# Designing an antibody Fv against a Lachnospiraceae glyoxalase

Target glyoxalase: MVYDKKVLQVFLKNQGKLFDESVADSLEEADEFLDDCCAQVCDSKKALVKYMKDNLDCGGMSDSEILDSAEVFDIGDGRYLVVEG

Starting Fv, with heavy chain (HC) and light chain (LC) each numbered sequentially: VH: EVQLVESGGALVQPGRSLRLSCAASGFTGRILFMHWVRQAPGKGLEWVSGILWFRGRTGYADSVKGRFTISRDNAKNSLYLQVNSLRAEDTALYYCVKQGTYGRLSGSGQSGGMYWGQGTLVTVSS VL: DIVMTQFPLSLPVTPGEPASISCRSSQSLLDKYGNNLLDWYLQKPGQSPQLLIYLASNRASGVPDRFSGSGSGTDFTLKISRVEAEDVGVYYCMQSLSSRTFGQGTRLEIK

Structure prediction before any mutation:
């Protein structure tokens, strides 16, 4: 497994905010999907904002808009998962 | 540039079969969901079938269930629609469609919406 | 299947004036994340459809800001603040909550 179980569970529960149908239905499928997408786990809000601005060209988005993006999943332990579709 | 090129449409008699093809190229993001949408001459748009590229999960409109089969070939970046037992009401321009995600980031592939090919015409007439 | 109903079906407009198109679904299009799974498309004469609005109110990339979408649940509206000649075509709403279904289309024409 490339991603830890907590990250996978959050993605499985919330994937519908980014995709209009389920892309994964198990921990194993989620791990494979996120690995295929090169999904990024950021260890803090600051790291998330820096990652998004450095790598995804957020062009003029506020920190609040970045956090509300469909690509951003709040893990609930201070970490964030970024999924590109 | 993004391109979707359909082929395989023809004039055929009722009860015959065709295989429609769509070659996809030029995408910077992942191809996750592809669809076939048809438009009868002078009529509106009708969704026909969809496929989740990653897992091959499929869906069909009631009007075509049991007669049409959607499939894909990852190695060729190609989408197919096998259309069997064709009826006059299946006469339409068939579009290959790639659906984006609800994402808004420029690096995440195509934000919301669909990229449409130019279509391939199927005419069912005796 | 979710039935999508558009009104009006024909919309003649004088250039420079506003236009409004309504779309109603047979059931709510609101998903568990608070998103309304409703898109708007324009099919210009002789062209494939193109996306204007997704998730009821988000403009697609490259779409002029004279286009706006609103609504929630079962009732949705596409507005064009000032119609231009290039806006001629057939407008469709589409739901993606359960399968996908399109409205009948609204033909926008210049008077």
């Amino acid at each position: 497994m490339v991603y830890d179980k907590k990250v996978l569970q959050v993605f499985l529960k919330n994937q519908g905010k980014l995709f209009d149908e389920s892309v994964a239905d198990s921990l194993e499928e989620a791990d494979e999907f996120l690995d295929d997408c090169c999904a990024q786990v950021c260890d803090s809000k600051k790291a998330l904002v820096k990652y998004m601005k450095d790598n995804l060209d957020c062009g003029g988005m506020s920190d609040s808009e970045i956090l509300d993006s469909a690509e951003v999943f709040d893990i609930g332990d201070g970490r964030y998962l970024v999924v590109e579709g | 540039e993004v391109q979707l090129v359909e082929s395989g449409g023809a004039l055929v008699q009722p009860g015959r079969s065709l295989r429609l093809s769509c070659a996809a190229s030029g995408f910077t993001g992942r191809i996750l969901f592809m669809h076939w949408v048809r438009q009868a001459p002078g009529k509106g748009l009708e969704w026909v079938s969809g496929i989740l590229w990653f897992r091959g999960r499929t869906g069909y409109a009631d009007s075509v269930k049991g007669r049409f089969t959607i499939s894909r070939d990852n190695a060729k970046n190609s989408l197919y629609l096998q259309v069997n037992s064709l009826r006059a009401e299946d006469t339409a321009l068939y579009y290959c469609v790639k659906q984006g995600t609800y994402g808004r980031l420029s690096g995440s592939g195509q934000s919301g919406g669909m990229y449409w090919g130019q279509g391939t015409l199927v005419t069912v007439s005796s | 299947d979710i039935v999508m109903t558009q009104f009006p079906l024909s919309l003649p407009v004088t250039p420079g004036e506003p236009a409004s198109i309504s779309c109603r679904s047979s059931q709510s299009l609101l998903d568990k994340y608070g998103n309304n799974l409703l898109d708007w498309y324009l099919q210009k004469p002789g062209q494939s459809p193109q996306l204007l609005i997704y998730l009821a109110s988000n403009r697609a990339s490259g779409v002029p800001d004279r286009f706006s979408g609103s609504g929630s649940g079962t009732d949705f509206t596409l507005k064009i603040s000032r119609v231009e000649a290039e806006d001629v075509g057939v407008y469709y709403c589409m739901q993606s909550l359960s399968s996908r279904t399109f409205g009948q289309g609204t033909r926008l024409e210049i008077k």

All structures and binding changes here are computed predictions, not laboratory measurements.

## The heavy-chain loops and LC CDR1

Which way does affinity move when the starting design, our first reference, receives HC Y102A and LC Y33E?

Prediction: Sharply downward. In the reference, HC Tyr102 lies against target Leu18, Phe19 and Asp20, with a backbone hydrogen bond to Leu18. LC Tyr33 covers target Asn14, Gly16 and Lys17 and hydrogen-bonds to the nearby backbone. The variant has no reliable pose, plausibly because it gives up two broad aromatic surfaces at once.

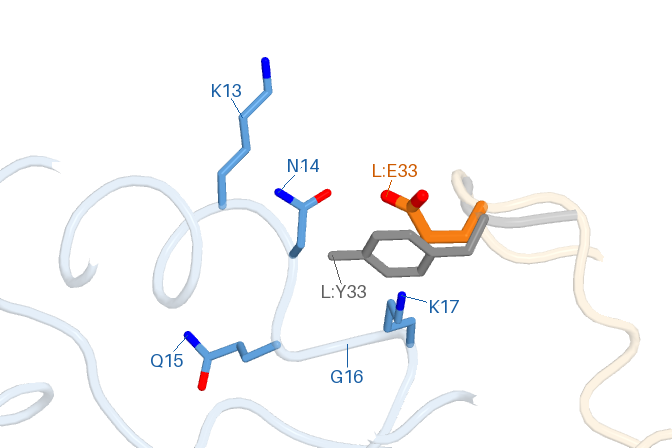
LC Y33E near target Lys13 to Lys17, overlaid on the reference pose, with the old side chain gray, the new one orange and target residues blue. Here and below, any dashes link polar atoms that lie close in one sampled model; a bond that most other predictions lack is treated as absent in the text.

Do HC R30S, R55K and Y102V help or harm binding?

Prediction: They harm it. HC Arg30 and Arg55 form salt bridges with target Asp36 and Glu32, respectively. Serine loses the charge, lysine keeps it with fewer hydrogen-bonding options, and valine covers less than tyrosine. Any could contribute, but the variant's placement is too uncertain to tell.

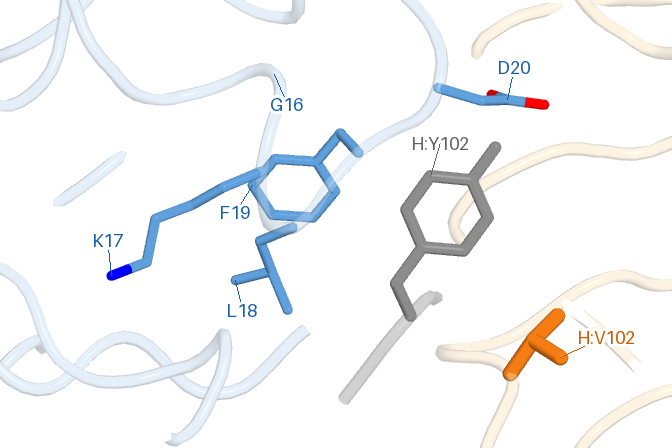
HC Y102V near target Gly16 to Asp20, overlaid on the reference pose.

Would HC L32T, F33N, R57Q and Y102W make the binder worse or better?

Prediction: Much worse. HC Leu32 and Phe33 touch a largely hydrophobic patch that includes target Phe19, Val23 and Phe33, while HC Arg57 pairs with target Asp25. Smaller polar groups, a lost charge and a bulkier ring at HC 102 may all fit poorly, though no dependable pose emerges to show how.

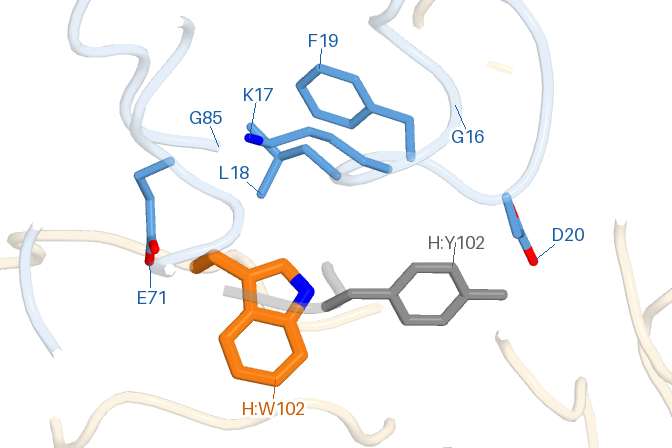
HC Y102W near target Gly16 to Asp20, Glu71 and Gly85, overlaid on the reference pose.

Do HC L105I and LC N35R affect binding?

Prediction: They seem to improve it, and this variant becomes the reference. HC Ile105 keeps leucine's contacts with target Met52, Leu56, Cys58 and Glu71. LC Asn35 only grazed target Lys17, whereas the longer arginine rests against it and hydrogen-bonds to the backbone of Gly16 and Lys17. Neighboring LC Lys32 and Tyr33 also gain bonds to the target backbone. The new contacts point toward arginine, although neither replacement is tested alone.

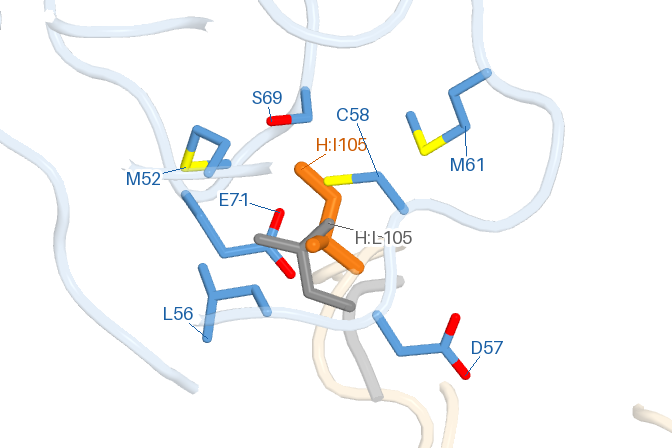
HC L105I among target Met52, Leu56, Cys58 and Glu71.

Where does affinity go with HC G29I, R57H and R104E?

Prediction: Downward. HC Ile29 gains contact with target Gly85, and HC Glu104 keeps the backbone bond to target Glu71. However, HC His57 loses arginine's salt bridges to target Asp25 and Glu29. The link from HC Arg30 to target Asp36 also disappears, as do two LC bonds to the target backbone. Removing positive charge and adding negative charge probably suits this acidic surface poorly.

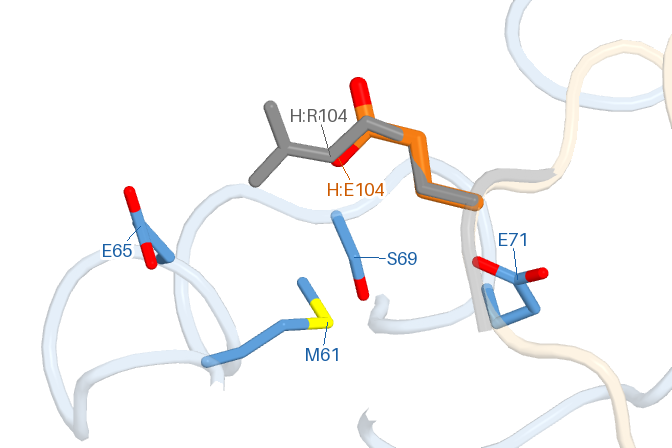
HC R104E near target Met61, Glu65, Ser69 and Glu71.

Is binding helped or harmed by HC Y102F and I105Y together with LC Y33H?

Prediction: Badly harmed. HC 102 loses its hydroxyl, LC 33 gets a smaller polar ring, and a large aromatic replaces the isoleucine beside target Met52 and Leu56. Crowding there is conceivable, but without a trustworthy pose the cause stays open.

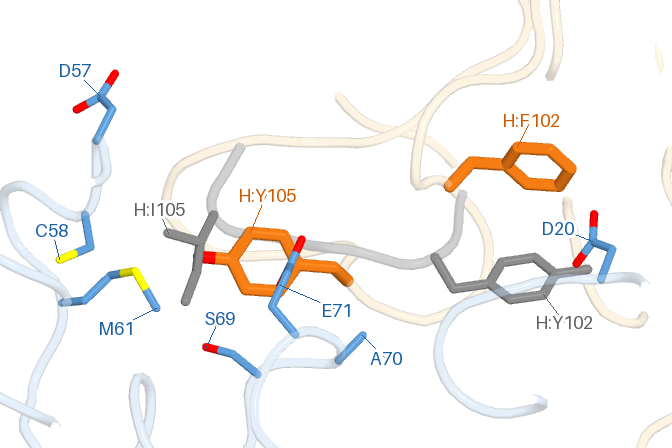
HC Y102F and I105Y with target Asp20, Asp57, Cys58, Met61 and Ser69 to Glu71.

## Around target Lys13 to Val23

Would the binder be worse or better with LC K32Q, Y33F and L37K?

Prediction: Better, and all three enter the reference. LC Gln32 keeps the bond to the backbone of target Lys13. LC Phe33 loses tyrosine's hydrogen bonds but still covers target Asn14, Gly16 and Lys17, suggesting that the ring matters more than the hydroxyl. LC Leu37 had no lasting contact, while lysine reaches target Asp20 with a salt bridge and a bond to its backbone, a plausible source of the gain.

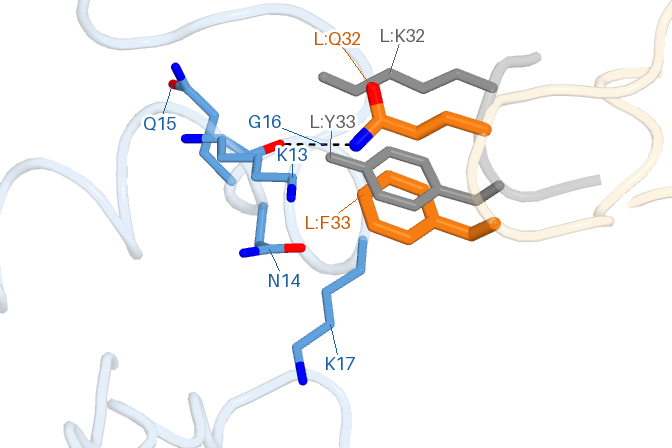
LC Y33F and K32Q beside target Lys13 to Lys17.

Does binding change with HC W53F and T101N?

Prediction: It appears to improve, so both are carried forward. Neither aromatic at HC 53 touches the target consistently. HC Asn101 keeps threonine's contacts with target Leu18 and Gly85 but, in this model, loses Phe19. These contacts do not explain the improvement.

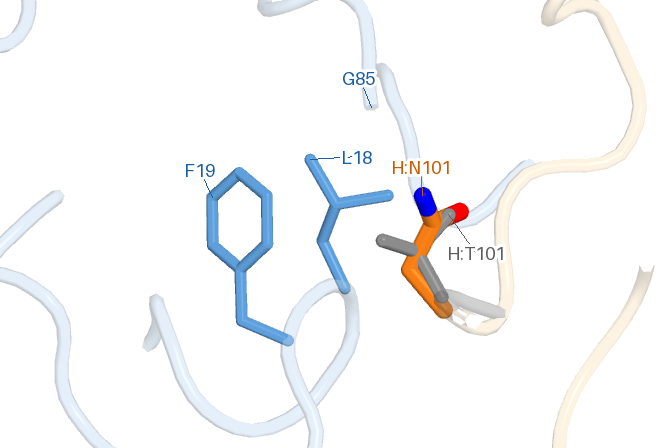
HC T101N beside target Leu18, Phe19 and Gly85.

In which direction do HC F33I, N101L, I105L and S106G move affinity?

Prediction: Steeply downward. HC Ile33 still touches target Glu21 but loses the ring's contact with Val23. HC Leu101 trades target Leu18 for Phe19, and HC Leu105 shifts from target Leu56 toward Met61 and Ser69. HC Gly106 merely brushes target Asp57, where serine had no stable contact. Lost hydrophobic packing and a more flexible CDR3 are possible causes.

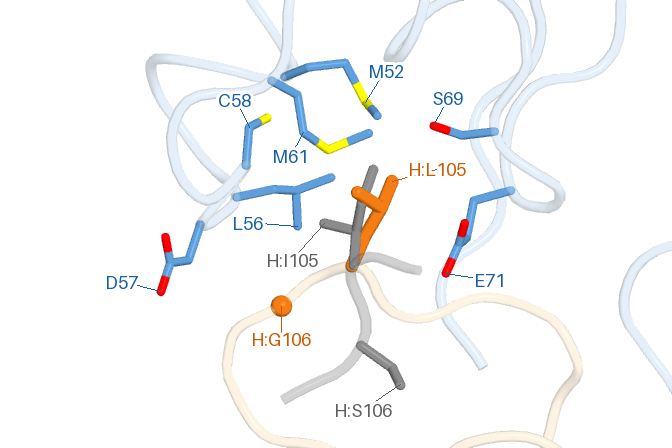
HC I105L and S106G near target Met52, Leu56, Asp57, Met61 and Ser69.

Do HC H35Q and L52F, with LC S99P and R100Y, help or harm binding?

Prediction: They help, and the reference takes all four. HC Gln35 hydrogen-bonds to target Glu21, which histidine hardly reached. HC Phe52 extends leucine's contact with target Val23 to target Phe33. LC Tyr100 gives up arginine's salt bridges to target Asp20 and Glu21, instead lying against Glu21 and hydrogen-bonding to it. LC 99 stays off the target. HC Gln99 gains a bond to target Asp20, while HC Arg57 loses target Asp25. Closer packing and neutral hydrogen bonds may outweigh the lost charge pairs.

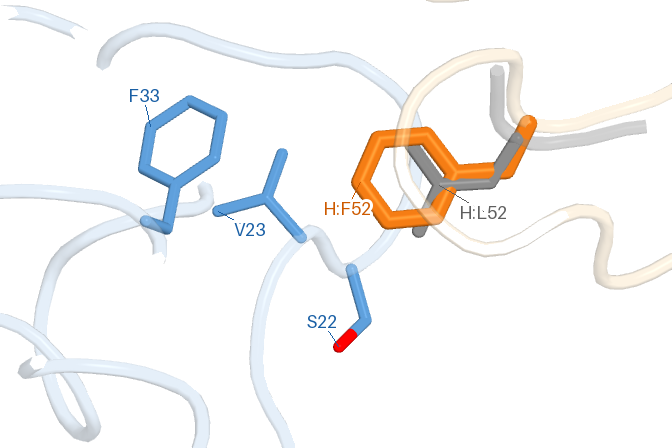
HC L52F beside target Ser22, Val23 and Phe33.

## The CDR3 loops and their neighbors

Would HC Y102M, R104Y and I105V, plus LC Y100F, make binding worse or better?

Prediction: Far worse. HC Met102 keeps the backbone bond to target Leu18 but loses tyrosine's packing and hydrogen bond with Asp20. HC Tyr104 preserves arginine's contacts without its charge, and the shorter HC Val105 no longer reaches target Met52. LC Phe100, lacking a hydroxyl, loses the bond to target Glu21. A backbone bond between HC Ser106 and target Asp57 also goes. The losses probably add up.

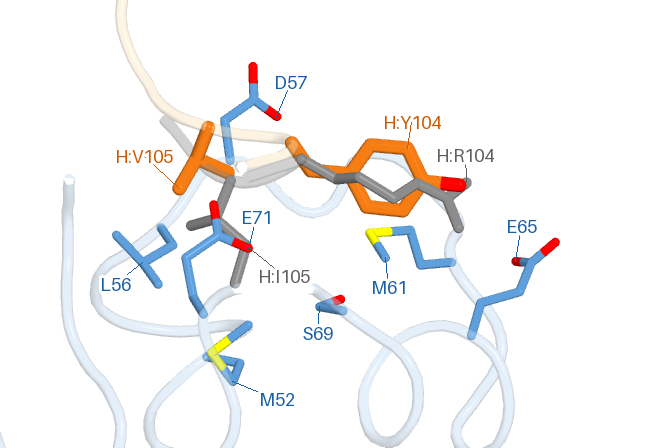
HC I105V and R104Y near target Met52, Leu56, Met61 and Glu71.

Do HC R30K and Y102M have any effect on binding?

Prediction: They seem to weaken it greatly. HC Lys30 retains the salt bridge to target Asp36 but loses contact with Cys37. HC Met102 touches target Leu18 and Asp20, yet cannot supply tyrosine's hydrogen bond to Asp20. HC Ser106 again lets go of target Asp57. Similar charge or hydrophobicity is apparently not enough, though the two replacements cannot be separated.

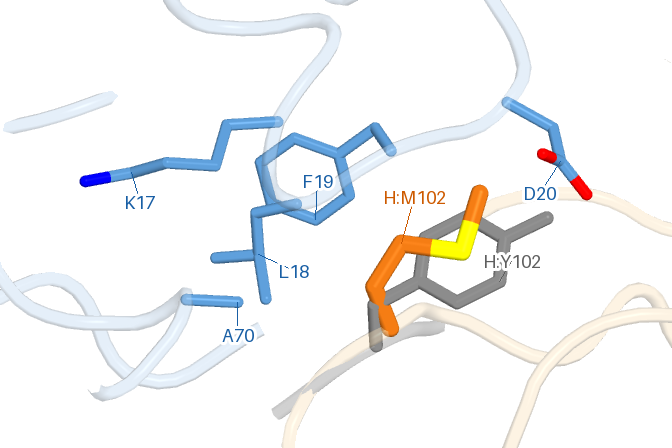
HC Y102M beside target Lys17 to Asp20 and Ala70.

Which way does affinity shift with HC N101Q and LC Y100L?

Prediction: Far downward. HC Gln101 keeps target Leu18 and Gly85 but misses Phe19, which asparagine touches in the current reference. LC Leu100 loses both the packing and the hydrogen bond with target Glu21, and the bond from HC Ser106 to target Asp57 is absent. The loss at Glu21 is a likely contributor, since leucine offers neither ring nor hydroxyl.

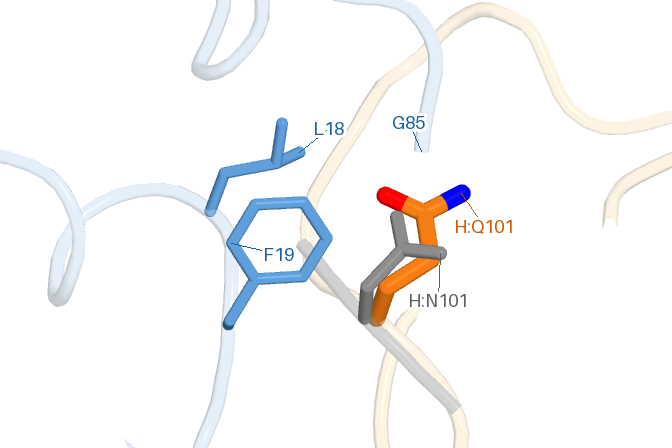
HC N101Q beside target Leu18, Phe19 and Gly85.

Do HC I105N and LC K37H help binding or harm it?

Prediction: They harm it severely. Polar HC Asn105 loses all of isoleucine's contacts, with target Met52, Leu56 and Glu71. LC His37, shorter than lysine and mostly uncharged, only skims target Asp20. Contacts from HC Asn101, HC Ser106 and LC Tyr100 also drop away. The variant seems to lose a hydrophobic anchor and a salt bridge together.

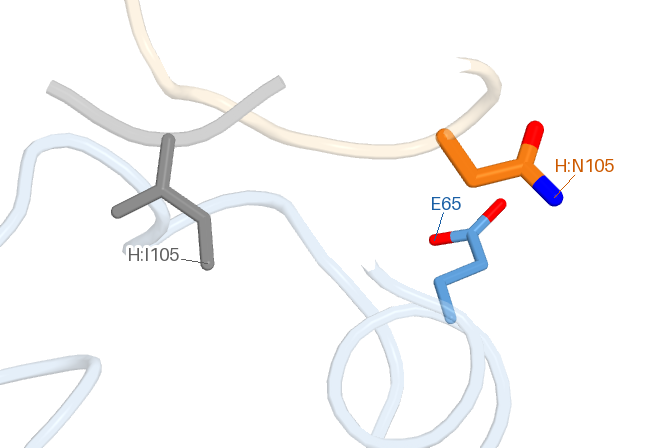
HC I105N near target Glu65, with the reference binder overlaid on the variant's pose.

Would HC L32N and LC Y100F leave the binder worse or better?

Prediction: Worse. HC Leu32 sits against target Phe19 and Phe33, which the polar asparagine scarcely touches. LC Phe100 stays against target Glu21 but cannot hydrogen-bond to it. HC Gln35 loses its own bond to Glu21, and HC Arg55 and Ser106 lose bonds to the target backbone. Both hydrophobic cover and polar pairing appear to suffer.

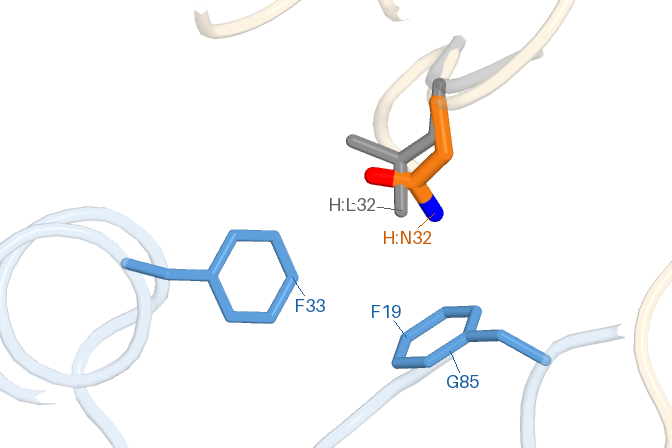
HC L32N near target Phe19, Phe33 and Gly85.

## The whole interface

The best design carries HC H35Q, L52F, W53F, T101N and L105I, and LC K32Q, Y33F, N35R, L37K, S99P and R100Y. It is predicted to bind far better than the start, with a confidently modelled interface.

Its sequence: VH: EVQLVESGGALVQPGRSLRLSCAASGFTGRILFMQWVRQAPGKGLEWVSGIFFFRGRTGYADSVKGRFTISRDNAKNSLYLQVNSLRAEDTALYYCVKQGNYGRISGSGQSGGMYWGQGTLVTVSS VL: DIVMTQFPLSLPVTPGEPASISCRSSQSLLDQFGRNKLDWYLQKPGQSPQLLIYLASNRASGVPDRFSGSGSGTDFTLKISRVEAEDVGVYYCMQSLSPYTFGQGTRLEIK

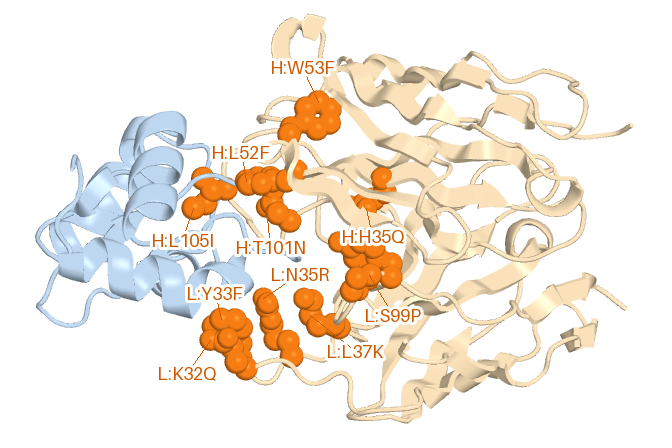
The final complex, with the target pale blue, the binder pale orange and side chains that differ from the start as orange spheres.

What does this target want? The predictions favor hydrophobic cover in two places: HC Leu32, Phe33, Phe52 and Phe54 over target Phe19, Val23 and Phe33, and HC Ile105 against target Met52 and Leu56. Along target Lys13 to Lys17, they favor a ring at LC 33 and backbone-binding donors at LC Gln32 and Arg35.

Target Asp20 and Glu21 form the polar center, met by LC Lys37 and Tyr100 and by HC Gln35, Gln99 and Tyr102. Every variant replacing HC Tyr102 or LC Tyr100 fares worse, though always with other replacements present. Arginines at HC 30, 55 and 57 suit the surrounding acidic residues.

The predictions argue against small polar residues on the hydrophobic patches, against dropping either of those tyrosine hydroxyls, and against removing a positive charge opposite a carboxylate unless new packing or hydrogen bonds take its place.